Client: This Corynebacterium serine hydrolase presents a site where aromatic rings sit among polar and charged groups. How can a minibinder cover the greasy parts without leaving polar ones unpaired?

Target: MRKRLIAGLLSAALLAGCGSPPQPPPPTVTVWVTPTPTPEPPPPESPEEQGTVREAVDRVIDRYGGEAEVAFFDGEQARTAGLVQDAPAWSTVKIPIAVAALRRDPSLVGAVQTAVRVSDNQAAQQLWLSLGTPEEAGRATEAILAEAGVATAVQAAVTRPEFSSFGQTRWTPQDQVVFAARLPCLADAEPVLAAMGQIAAGQDYGLGIIPGAHYKGGWGPDPDGRYVVRQFGLVPTDGGQGVSPVALIVRPASGQYADGQAMLTALAQQLPDLPAVDCRA

Starting binder: SRIVRRMMYQVEDMMDGLAQFIQDMEEYADNGRELSEEEKEQLAMLKSLFRQAMDLYDALKEMDDDGNKDEEELERLRRVLRRLMFDFYN

Predicted complex (target, then binder):
């Protein structure tokens, strides 16, 4: 079949609207990183990465409009550039769920691979249900996040009946960087991390353009129809001797998924070489 | 009605996302890279969702064009929409 229907739906007309520049969101640095007026100069290695990431965010917002945020490790702490407010985790939260499930039942490794590699919602539901009641599953997932130093509350109650409860969790990009930095050291996380290096065709935009990246994406509509598109994970450093955690999130002005994919890819293309993190340190 | 037209917008947005995924996966395969069995199953599922979304859109459009106010039919179509959205979005 020539897939005429598919080609017609992906016509250039659907992409033509993304050429108009919307107003950029206000640039922000989180309150956590608000500088104390410093009598001491900051270490030189931090400001260059912050400035380069901020410039990448600004360029992507200039081109696509909407909102964009990048969280990254600057050598000392998690930092952010840009801001995407009040966004669900979507499928990114499948990672701590998978670690929790696999830790309890190693026979779930096949479901873990499918839930991570292709982001399969039935496989993710199997993992979630293996953790007990919704409240028990939420607590088990929160315990995994807490091992990484993250205090995110996992949503166990269904509030949007067309979506999973856990996908509506408010998991910030900064907390995703904190989690990703520890992920390689979490007990029973190795098969989950390996699957994050094997993301399926069609989902390998953004961080997927970086050889050796291990990541997980998520996407879906806000109640007002705008799309959130996000990824987080670990990218190899220069020379491939270490990894650095990164989290990307966007809301394109067009409200279209394809523009969100393009925004994440543009952010990934412009990331500087980021400092390595060692999860044992 | 406003509800029916809002549902039609939701289906259209979902169809645009589905079409992008299907196209990306088919371009991957056309470029000489073999899809895994897992990826082939996902592609088949995405195509099935797309066909069901098209059928849903057609049903909603007919209801909107006719000014149909059958509340039972509207609720049935809303349940179909929820199922498709649950199966697609990540």

Consultant: Each candidate mutates the reference, the best design so far. All structures and outcomes here are computed, not measured.

Client: True or false: M25F with K47E binds less tightly than the starting reference.

Consultant: True, by prediction. In binder helix 1, either side chain at 25 rests on target A201, while position 47 in helix 2 makes no lasting contact. The pose shifts, but the contacts don't explain the loss.

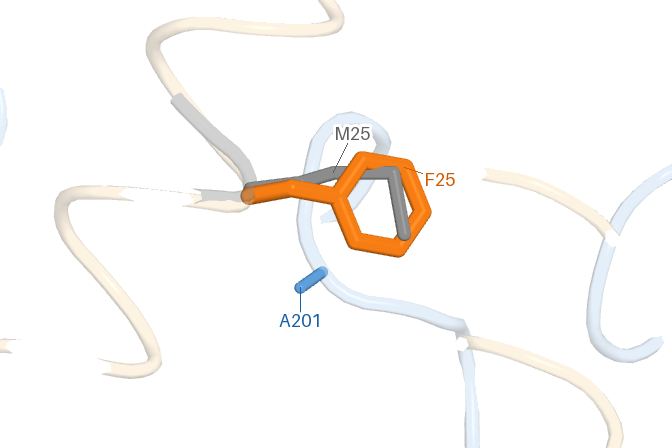
M25F near target A201, with the old binder overlaid on the new pose, the old side chain gray, the new orange and target residues blue. Here and below, any dashes link polar atoms that lie close in one sampled model; some don't hold up in repeat predictions, and the text doesn't count them.

Client: Is F50Y an improvement or a regression?

Consultant: Neither; it is predicted to perform on par. This helix 2 position loses its packing against target L5 and L9 as the pose moves, suggesting that this greasy contact contributes little.

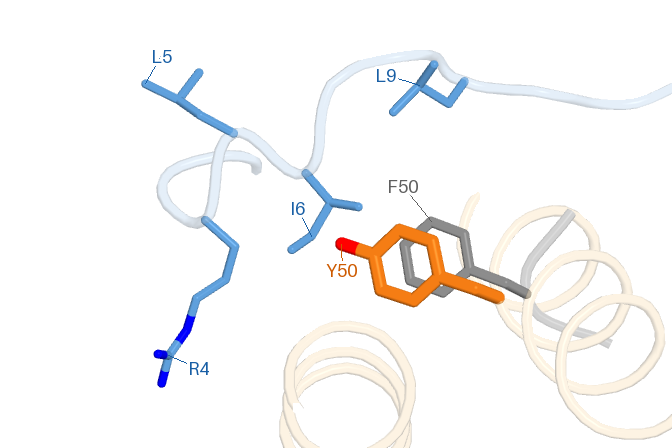
F50Y with target R4, L5, I6 and L9.

Client: What is the expected outcome of S36D?

Consultant: Likely improved, and it becomes the reference. The binder's loop serine has no stable partner, whereas aspartate forms a salt bridge with target R117. In the shifted pose, binder E39 also pairs with that arginine, so clustering negative charge there probably helps.

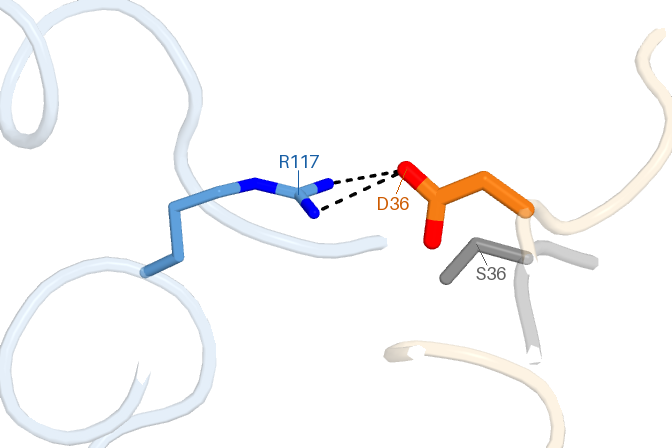
S36D with target R117.

Client: Is binding preserved with F21I and M25R?

Consultant: No, predicted binding is reduced. In helix 1, isoleucine keeps target W219 and picks up Y257, but loses G202 and Q203. Arginine adds a hydrogen bond to the target's A201 backbone. Losing the broad ring may outweigh that, though the mutations aren't separated.

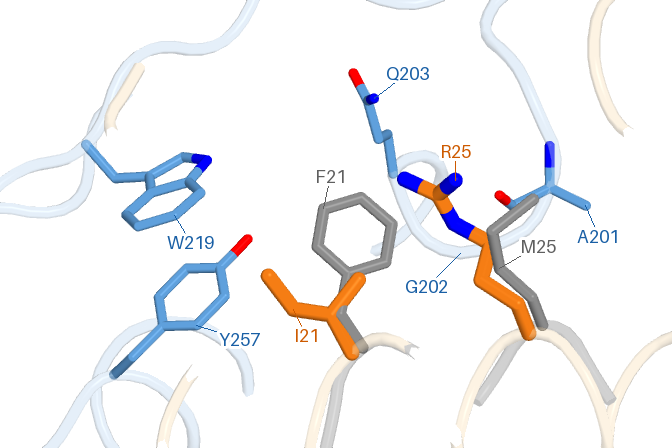
F21I and M25R with target A201, G202, Q203, W219 and Y257.

Client: What does E12D do to affinity?

Consultant: It leaves predicted affinity about the same. Neither acid at this helix 1 position holds on to the target, consistent with its length mattering little.

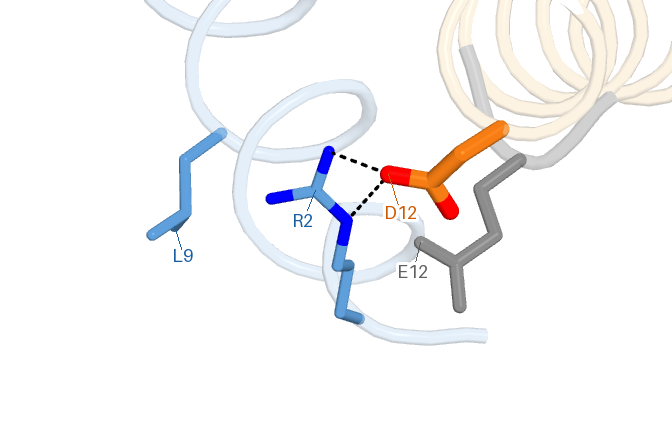
E12D with target R2 and L9.

Client: True or false: Y89G with N90R weakens binding.

Consultant: True, and the predicted loss is large. At the binder's tail, glycine gives up tyrosine's packing on target F163, P221 and Y227, plus its hydrogen bond to Y227. Arginine keeps the backbone bonds but loses asparagine's side-chain bonds to target S91 and K94, and brings positive charge toward that lysine. Either mutation could be responsible.

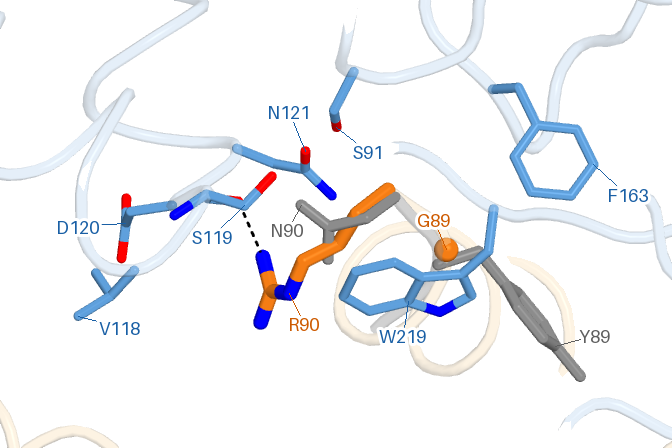
N90R and Y89G with target S91, S119, N121, F163 and W219.

Client: Does Y89W improve on the reference or regress?

Consultant: It regresses sharply in the predictions. Tryptophan still lies against target F163 and Y227 and reaches W219, but loses P221 and the hydrogen bond to Y227. Aromatic character alone seems insufficient; tyrosine's shape and hydroxyl probably both matter.

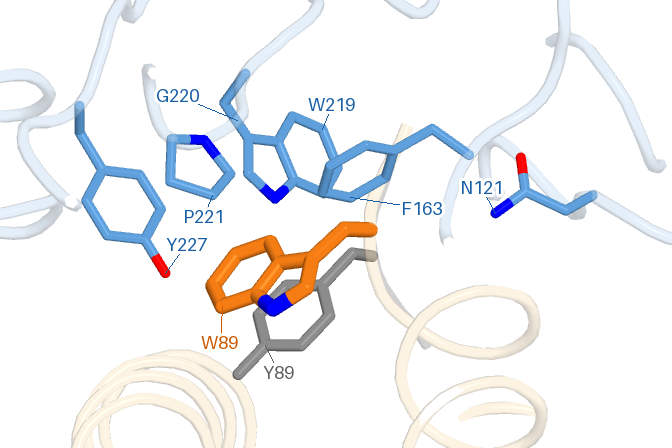
Y89W with target F163, W219, P221 and Y227.

Client: What should I expect from N90Q?

Consultant: Likely comparable binding. The longer amide loses the side-chain bond to target S91 but still bonds with K94 and S119, which may be enough. The reference keeps asparagine.

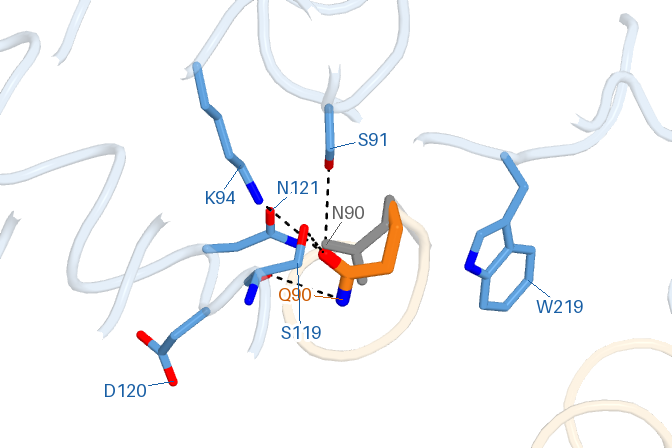
N90Q with target S91, K94, S119 and W219.

Client: Does binding hold up with Q20N and N90Y?

Consultant: No, it is predicted to fall steeply. Shortening position 20 in helix 1 leaves it only grazing target A258 and Q261. Tyrosine at 90 lies against target N121, giving up the side-chain bonds to S91, K94 and S119. A bulky ring plausibly suits this polar pocket poorly, though Q20N may contribute.

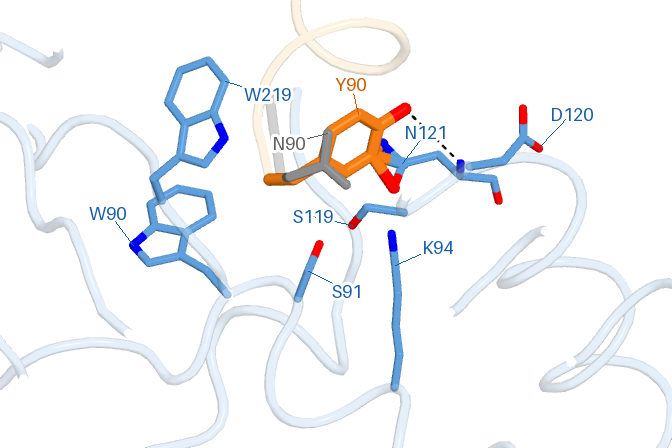
N90Y with target S91, K94, S119 and N121, the old binder overlaid on the new pose.

Client: How do Q20M and Y89W together affect affinity?

Consultant: They reduce predicted affinity. Methionine packs against target A258 as glutamine does. Tryptophan retains target P221 this time yet again lacks the hydrogen bond to Y227, pointing to tyrosine's hydroxyl as useful.

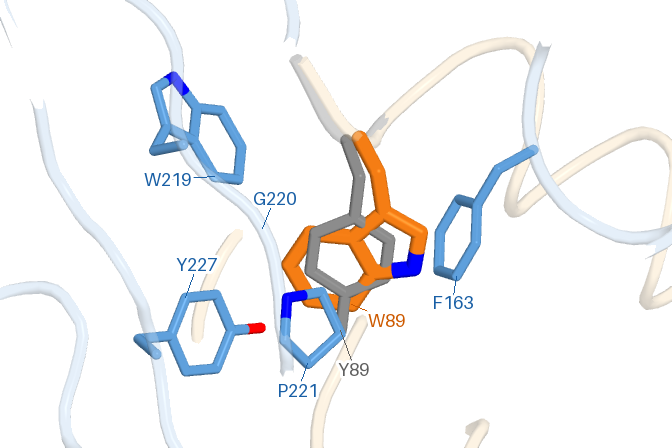
Y89W with target F163, W219, P221 and Y227.

Client: True or false: D13E with R82Y binds less tightly.

Consultant: False; it is predicted to bind more tightly, and both mutations carry forward. Position 13 in helix 1 goes from brushing target Y227 to brushing G225. In helix 3, tyrosine covers target P161 and E162 as arginine does. A ring may suit the proline better, but the contacts don't establish which mutation helps.

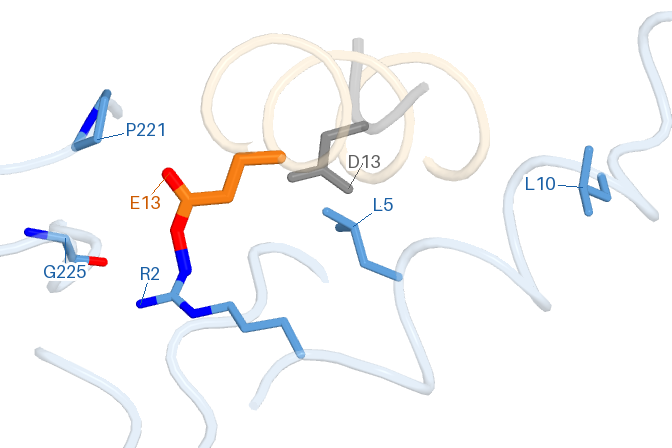
D13E with target P221 and G225.

Client: Is F21Y with N90E a step forward or back?

Consultant: A predicted step back. Tyrosine keeps phenylalanine's packing and adds a hydrogen bond to target Q203. Glutamate keeps its bond to target S119 but loses the side-chain bonds to S91 and K94, despite the lysine's opposite charge.

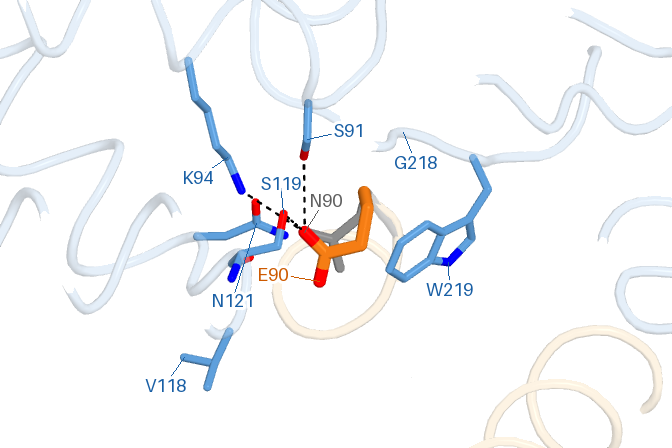
N90E with target S91, K94, S119 and W219.

Client: What is the outlook for N90E alone?

Consultant: Likely impaired, so F21Y isn't needed for a loss. Glutamate turns away from target K94 and S119 toward W90, F163 and S164, bonding with S164. The pocket appears to prefer a neutral amide.

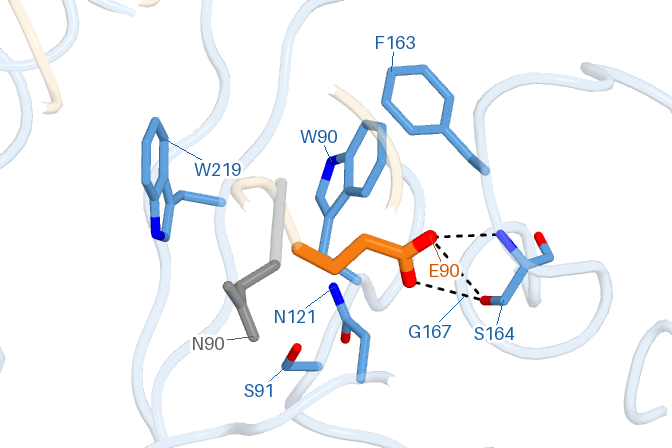
N90E with target W90, S91, F163 and S164.

Client: Is binding preserved with E13V and R33E?

Consultant: Preserved and improved in the predictions, so both are kept. Where glutamate only skims target G225, valine packs against G225 and Y227, and its backbone bonds to Y227. Binder Y9 also gains a bond to the target's D224 backbone as the pose shifts. Loop position 33 has no persistent contact either way. A compact nonpolar group may suit position 13, but a charge effect from R33E remains possible.

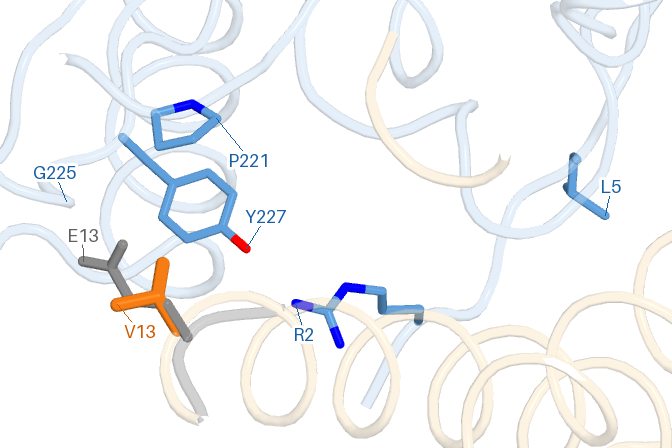
E13V with target P221, G225 and Y227.

Client: Which design is best overall, and what does this target want?

Consultant: That last candidate, carrying D13V, R33E, S36D and R82Y relative to the start, with far better predicted binding.

Final binder: SRIVRRMMYQVEVMMDGLAQFIQDMEEYADNGEELDEEEKEQLAMLKSLFRQAMDLYDALKEMDDDGNKDEEELERLRRVLYRLMFDFYN

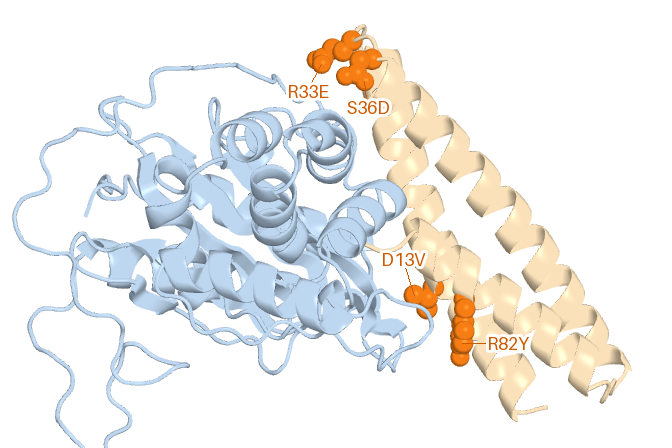
The final complex, with the target pale blue, the binder pale orange and side chains differing from the start as orange spheres.

The predictions favor a binder tail with tyrosine at 89, packed among target F163, P221 and Y227 and bonded to Y227, and a neutral amide at 90 reaching target K94 and S119. They also favor aspartate at 36, joining binder E38 and E39 around target R117. Binder M85 and F86 cover target E162 and F163, though neither is varied here.

Evidence from paired mutations more tentatively supports phenylalanine at 21 against target W219, valine at 13 against Y227 and tyrosine at 82 over P161. The predictions disfavor tryptophan at 89 and glutamate at 90, and, less directly, glycine at 89 and arginine or tyrosine at 90.